The target was the transcriptional antiterminator NusG from Tianweitania sediminis. Its site spanned an exposed strand edge and the neighbouring helices and loops, with hydrophobic patches bordered by charged residues.

Target sequence: MSEPDRQWYVIRVDYRQEKVVENLLHDARIEGWLPMQKIEPKRRGGRKHQSDQPTFQIAWPGYMFVRVANRAHAWLGVAGVKHVRSVLGYNERPVPVSDDEIIRLRCLLEKDPDAGKAQALAFKLGQKVRIVDGPFASYSGTVDSVDEFRVWLEVAIFGRSTIVELDLAQVAKGR

The starting design was a 73-residue minibinder that met this surface with two helices and two strands.

Starting sequence: MLSEREIRREILRWNRSMLDFELGDGGAALVPIPLPDGGFEFRRLPKPKTRRERRRIVREEAREVERFLFDDQ

Modelled complex:
Amino acid sequence: MSEPDRQWYVIRVDYRQEKVVENLLHDARIEGWLPMQKIEPKRRGGRKHQSDQPTFQIAWPGYMFVRVANRAHAWLGVAGVKHVRSVLGYNERPVPVSDDEIIRLRCLLEKDPDAGKAQALAFKLGQKVRIVDGPFASYSGTVDSVDEFRVWLEVAIFGRSTIVELDLAQVAKGR
Amino acid sequence: MLSEREIRREILRWNRSMLDFELGDGGAALVPIPLPDGGFEFRRLPKPKTRRERRRIVREEAREVERFLFDDQ
Repeated sequence: MSEPDRQWYVIRVDYRQEKVVENLLHDARIEGWLPMQKIEPKRRGGRKHQSDQPTFQIAWPGYMFVRVANRAHAWLGVAGVKHVRSVLGYNERPVPVSDDEIIRLRCLLEKDPDAGKAQALAFKLGQKVRIVDGPFASYSGTVDSVDEFRVWLEVAIFGRSTIVELDLAQVAKGR
Repeated sequence: MLSEREIRREILRWNRSMLDFELGDGGAALVPIPLPDGGFEFRRLPKPKTRRERRRIVREEAREVERFLFDDQ
């Protein structure tokens, strides 16, 4: 069994059925993630009360992630889960989400105290530019770095954070 | 070091990116369909045909996200 064949993908599920779907995916032995946002309680008198526990809510209603191989058996298994509606695609193909973006989103949503790396990445996002050539032409990306002849562009569509090395002629400043 | 406000802004931005991507040119909602010969295909679900319908879908999604972020603490 090859680990490189499995990637994260975005699925749409019925509103208000997200936790049901999460359990069904688990029962079917399909790795899934329902993004939940941690909500901190309000402070009173500068001290936390025992009733001031954090709560969690669904961050993106109707969206979940699944980690599967891009193969017929896996997709038919996902589609067989009740309340799963569709897979997010582009040009008739499912759109993968990088492992790094999944980690970034988990840190963002859970406010992990040891997630300082995610903050550093968000701080270093540079100028937004548009790709004018290649398979993602018309998409925007964020400049990660640049030298005299090349630009390294982070294309962050649904968190697929791929550093793409392009010639400066392949990129136009955003408008 | 992100504040709670900055985290919420990023969540909303990501949600908007998902919806804009799905409804935009090239984007799709795909359904895996088994074929009689044992294979499968992805079948694209219909997208809104009018600007009015697209705006309605975007507004409904925004309300759901807003409810989860601001109304039901």

Every structure and binding effect described here came from a computational prediction, and none was measured.

## Variant 1: Leu30→Tyr

Leu30→Tyr, in the binder's first strand, was predicted to be neutral and was not kept. The backbone hydrogen bond to target Val87 survived, and tyrosine added bonds to the backbone of target Asn91 and Glu92. However, the pose shifted, breaking binder Gly26's bond to target Asn91 and binder Arg44's salt bridge to target Glu92. Gains and losses plausibly cancelled.

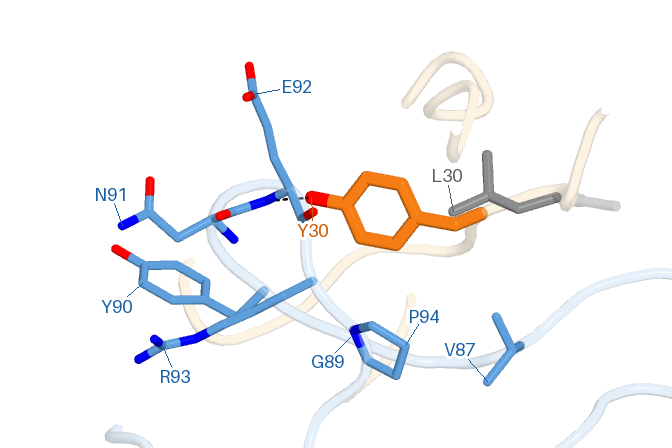
Leu30→Tyr, with the old side chain gray, the new one orange, and target residues including Val87, Asn91 and Glu92 blue. The close-ups each come from a single predicted structure, whose polar contacts are dashed; the discussion ignores those that don't recur across predictions.

## Variant 2: Met18→Ile/Gln73→Glu

Met18→Ile/Gln73→Glu made no appreciable difference to predicted binding, so the starting design remained the running best. In the first helix, isoleucine kept methionine's contact with target Tyr63 but traded Trp60 and Phe158 for Leu88. The binder's terminal glutamate only grazed target Lys42.

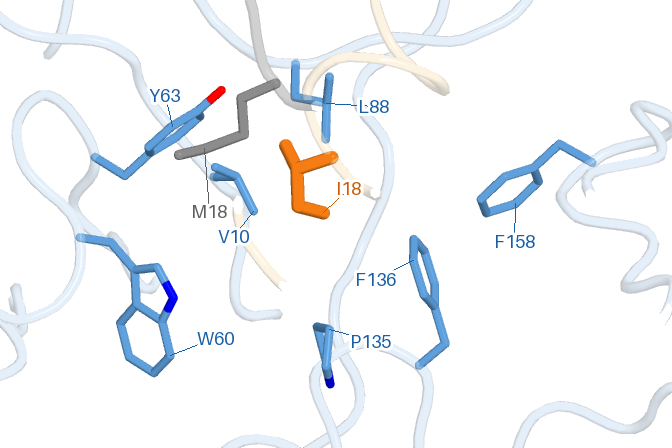
Met18→Ile among target Trp60, Tyr63, Leu88 and Phe158.

## Variant 3: Ala28→Leu

The first-strand swap Ala28→Leu was predicted to be strongly deleterious. Leucine preserved the backbone pairing with target Gly89 and added packing against Gly89, Tyr90 and Glu92, but the binder moved, and its distant Phe68 lost a hydrogen bond to target Gln57. The extra bulk probably could not fit without disturbing the wider interface.

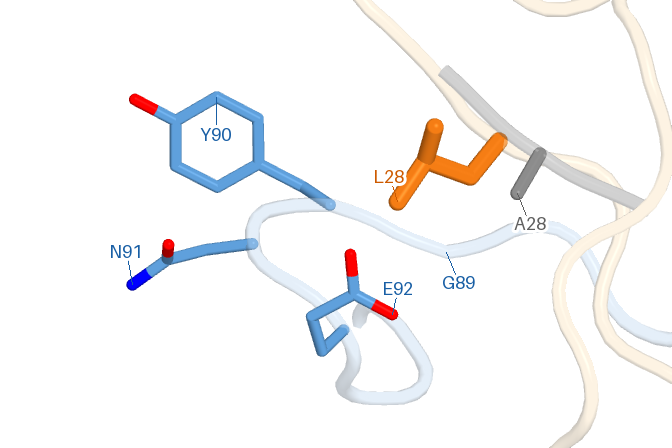
Ala28→Leu beside target Gly89, Tyr90 and Glu92.

## Variant 4: Met18→Lys/Phe40→Val

A severely deleterious effect was predicted for Met18→Lys/Phe40→Val, and the binder could not be placed reliably. Its Met18 had rested against target aromatics, while Phe40, in the second strand, had covered target Ala72, Trp75 and Leu76. Either burying a charge or shrinking that hydrophobic cover could have been responsible.

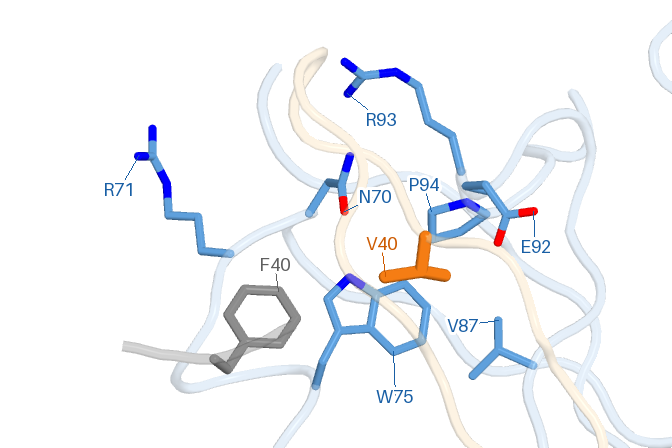
Phe40→Val, superimposed on the earlier design's pose, with target Trp75, Val87 and Pro94.

## Variant 5: Glu4→Asp/Phe40→Leu

Glu4→Asp/Phe40→Leu was predicted to be beneficial and became the running best. Aspartate, in the first helix, retained the salt bridge to target Lys111, and leucine covered the same target residues as phenylalanine. The unchanged contacts did not explain the gain, although binder position 40 evidently did not need an aromatic ring.

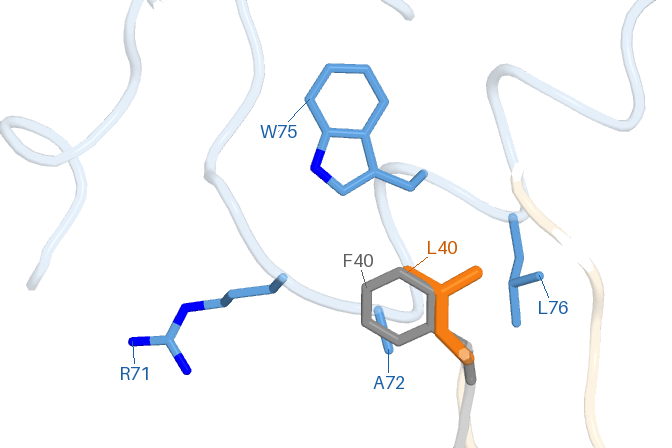
Phe40→Leu against target Ala72, Trp75 and Leu76.

## Variant 6: Asn15→His/Ala28→Leu/Phe68→Tyr

Together, Asn15→His/Ala28→Leu/Phe68→Tyr were predicted to be deleterious. Histidine in the first helix packed more fully against target Trp60 and Tyr63, and tyrosine in the second reproduced phenylalanine's contacts. Binder Leu28 pressed against target Gly89 and Glu92, while nearby binder Gly26 lost its bond to target Asn91. Leucine was the likeliest cause, given its effect alone.

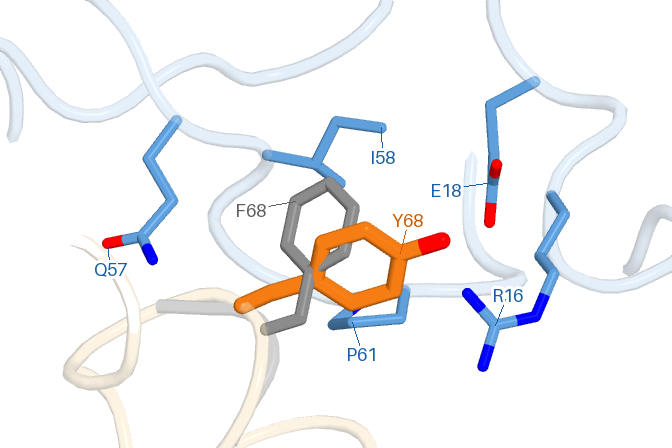
Phe68→Tyr near target Gln57, Ile58 and Pro61, with the old binder superimposed on the new pose.

## Variant 7: Ser17→Arg

The prediction for Ser17→Arg, in the first helix, was neutral, and the swap was set aside. Serine had no consistent partner. Arginine reached target Glu101 to form a salt bridge but also approached target Arg104, so repulsion may have offset the attraction.

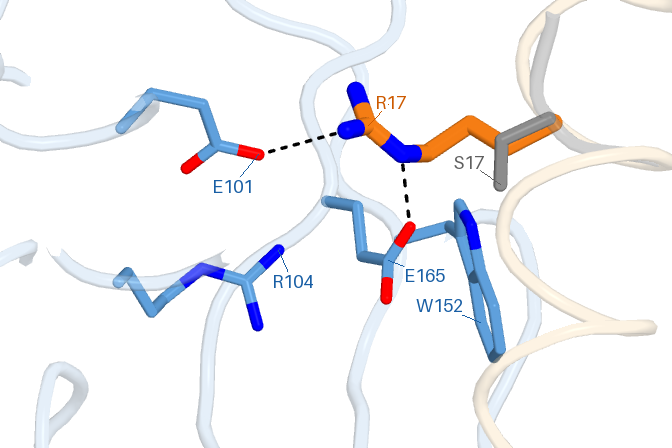
Ser17→Arg near target Glu101 and Arg104, with the old binder overlaid on the new pose.

## Variant 8: Gly26→Glu

Gly26→Glu, in the loop before the first strand, was predicted to be deleterious. Glutamate lay against target Tyr90 but gave up the backbone hydrogen bond to Asn91. Glycine can adopt conformations that other residues find costly, and this loop may have needed one to make that bond.

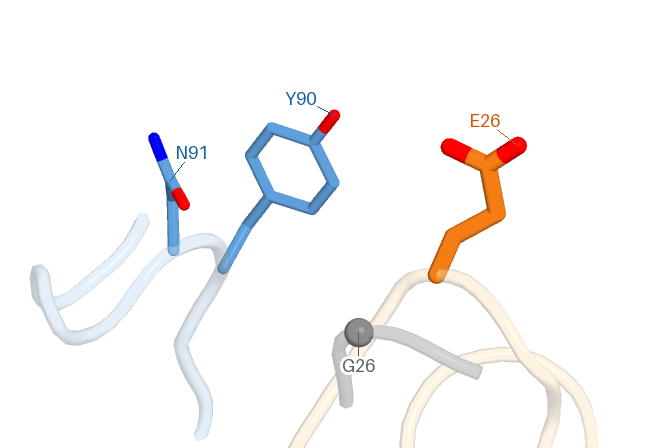
Gly26→Glu beside target Tyr90 and Asn91.

## Variant 9: Met18→Arg/Val65→Gln/Phe68→Tyr

Met18→Arg/Val65→Gln/Phe68→Tyr was predicted to be beneficial, and all three swaps entered the running best. Arginine packed against target Tyr63, as methionine had, and also hydrogen-bonded to it. In the second helix, glutamine replaced valine's packing against target Pro61 with a bond to the Ala59 backbone, while tyrosine added one to the backbone of target Ile58. These bonds may have outweighed the loss of salt bridges to target Arg12, though no single swap could be credited.

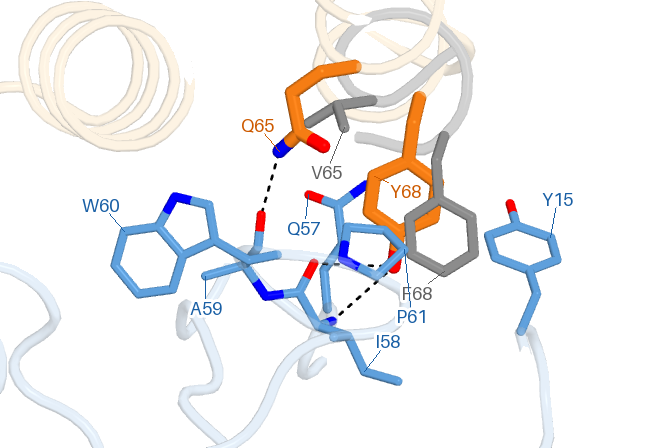
Val65→Gln/Phe68→Tyr alongside target Gln57, Ile58, Ala59 and Pro61.

## Variant 10: Phe21→Ala/Ala29→Leu

The pair Phe21→Ala/Ala29→Leu had a deleterious predicted effect. The first helix's phenylalanine had nestled among target Leu88, Tyr90 and Val95, and alanine made no lasting contact there. The new leucine in the first strand reached target Leu88, but apparently could not make up for the missing ring.

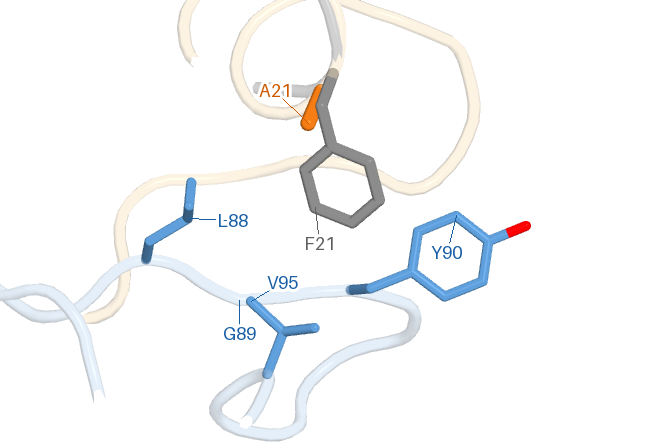
Phe21→Ala facing target Leu88, Tyr90 and Val95.

## Variant 11: Ile7→Val/Leu45→Met/Tyr68→Phe

Ile7→Val/Leu45→Met/Tyr68→Phe was predicted to be neutral, leaving the running best unchanged. Valine in the first helix still touched target Gln37 and Leu108, and the loop methionine had no stable partner. Phenylalanine lost tyrosine's hydrogen bonds and settled against target Ile39 and Gln57. The pose shifted, and new contacts between the binder's N-terminus and target Lys111 perhaps compensated.

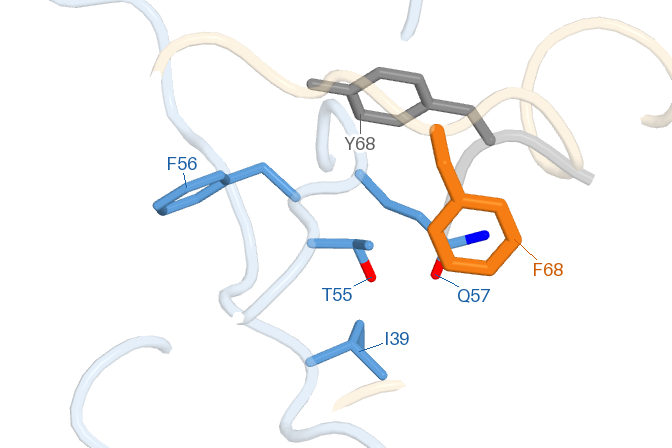
Tyr68→Phe near target Ile39 and Gln57, with the old binder aligned to the new pose.

## Variant 12: Leu30→Arg/Leu40→Arg/Arg44→Lys

Leu30→Arg/Leu40→Arg/Arg44→Lys, all in the binder's strands, was predicted to be highly deleterious, and no dependable complex emerged. The leucines had covered target surfaces around Pro94 and Trp75, where charged groups would probably be costly to bury. Lysine at least conserved the charge that had paired with target Glu92, making it a less likely cause.

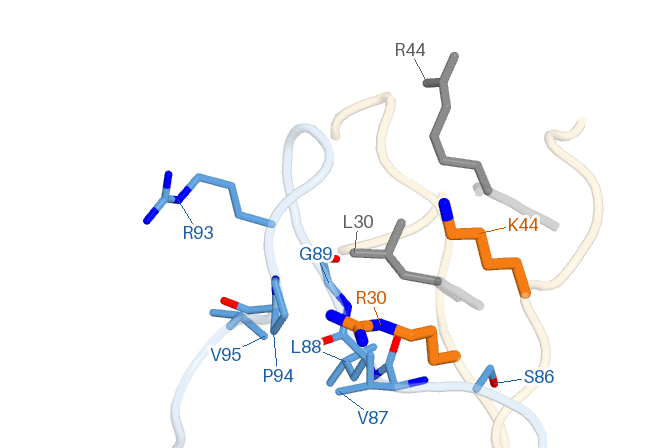
Leu30→Arg/Arg44→Lys, overlaid on the earlier design's pose, near target Val87, Arg93 and Pro94.

## Variant 13: Arg8→Lys

A beneficial effect was predicted for Arg8→Lys, in the first helix, and it joined the running best. Arginine had only brushed target Gln37 and Ile39, whereas lysine hydrogen-bonded to target Gln37 and Gln57. With charge unchanged, the gain probably reflected a better fit of the compact amino group between the two amides.

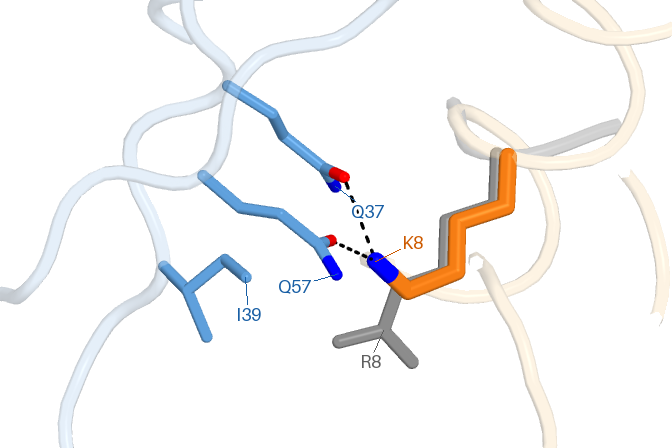
Arg8→Lys with target Gln37, Ile39 and Gln57.

## Variant 14: Glu10→Lys/Asp25→Asn/Pro32→Ala

The prediction for Glu10→Lys/Asp25→Asn/Pro32→Ala was strongly deleterious, with the binder's placement left uncertain. Its first-helix Glu10 had touched target Leu108, its loop Asp25 had skimmed target Tyr90, and its first-strand Pro32 had rested on target Ala79. Lysine may have been repelled by nearby target Arg104, or losing proline may have loosened the strand, but the swaps were not separated.

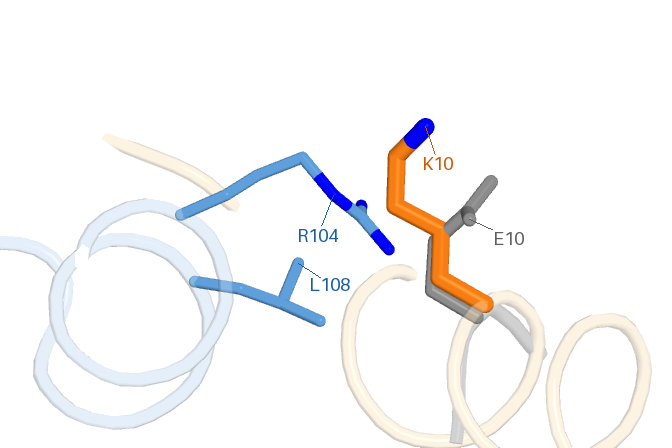
Glu10→Lys, placed on the earlier design's pose, beside target Arg104 and Leu108.

## Variant 15: Asp4→Asn

Asp4→Asn left predicted binding essentially unchanged and was not carried forward. Asparagine kept the backbone hydrogen bond with target Gln37 but lost the Lys111 salt bridge and Ile39 packing, suggesting that those contacts at the helix tip contributed little.

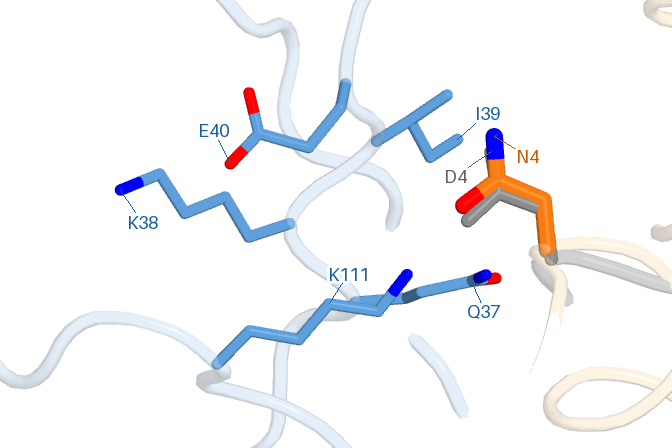
Asp4→Asn near target Gln37, Ile39 and Lys111.

## Variant 16: Pro32→Arg

On its own, Pro32→Arg was predicted to be severely deleterious, and no trustworthy binding arrangement was found. Proline had offered target Ala79 a small, rigid, nonpolar surface. A long charged side chain probably suited that patch poorly, and the lost backbone constraint may also have mattered.

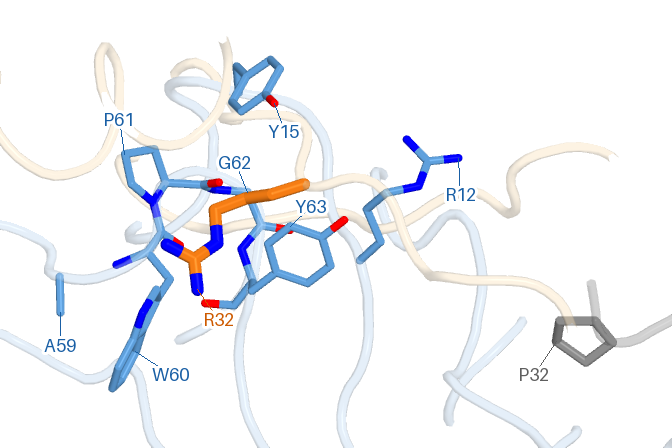
Pro32→Arg, superimposed on the earlier design's pose, with target Arg12, Tyr15, Trp60 and Tyr63.

## What the target wants from a binder

The overall best was variant 13, carrying Glu4→Asp/Arg8→Lys/Met18→Arg/Phe40→Leu/Val65→Gln/Phe68→Tyr. Its interface was confidently modelled, and its predicted binding was far better than the starting design's.

Final sequence: MLSDREIKREILRWNRSRLDFELGDGGAALVPIPLPDGGLEFRRLPKPKTRRERRRIVREEAREQERYLFDDQ

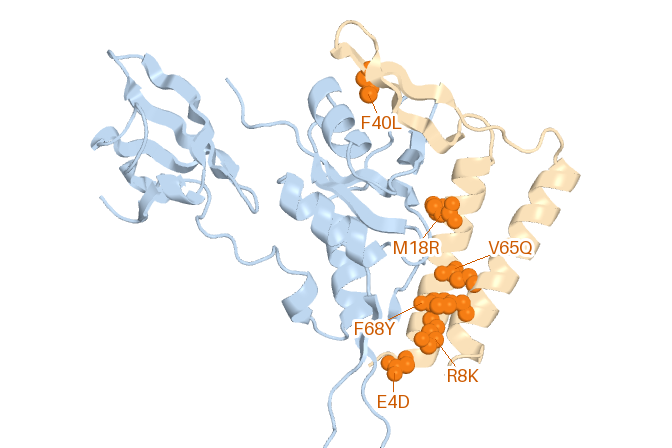
The final complex, with the target pale blue, the binder pale orange, and side chains that differ from the start as orange spheres.

The predictions favored a hydrophobic face on the binder's first helix, with Ile11 and Trp14 (neither varied) against target Trp60, and a large residue such as Phe21 against target Leu88, Tyr90 and Val95. Around this face they favored hydrogen-bond donors: binder Lys8 and, as a group, Arg18, Gln65 and Tyr68.

Along the target's Val87 to Asn91 edge, they favored backbone pairing, with glycine at binder position 26, a small side chain at 28, and leucine or tyrosine at 30. The target helix bearing Trp75 and Ala79 was best served by nonpolar binder residues, Pro32 and Leu40. The predictions argued against bulk at position 28, glutamate at 26 and arginine at 32 and, less certainly, against trimming Phe21 or placing charge at 30 or 40. Extra contacts brought no predicted benefit when they came at the expense of the backbone bonds along that edge.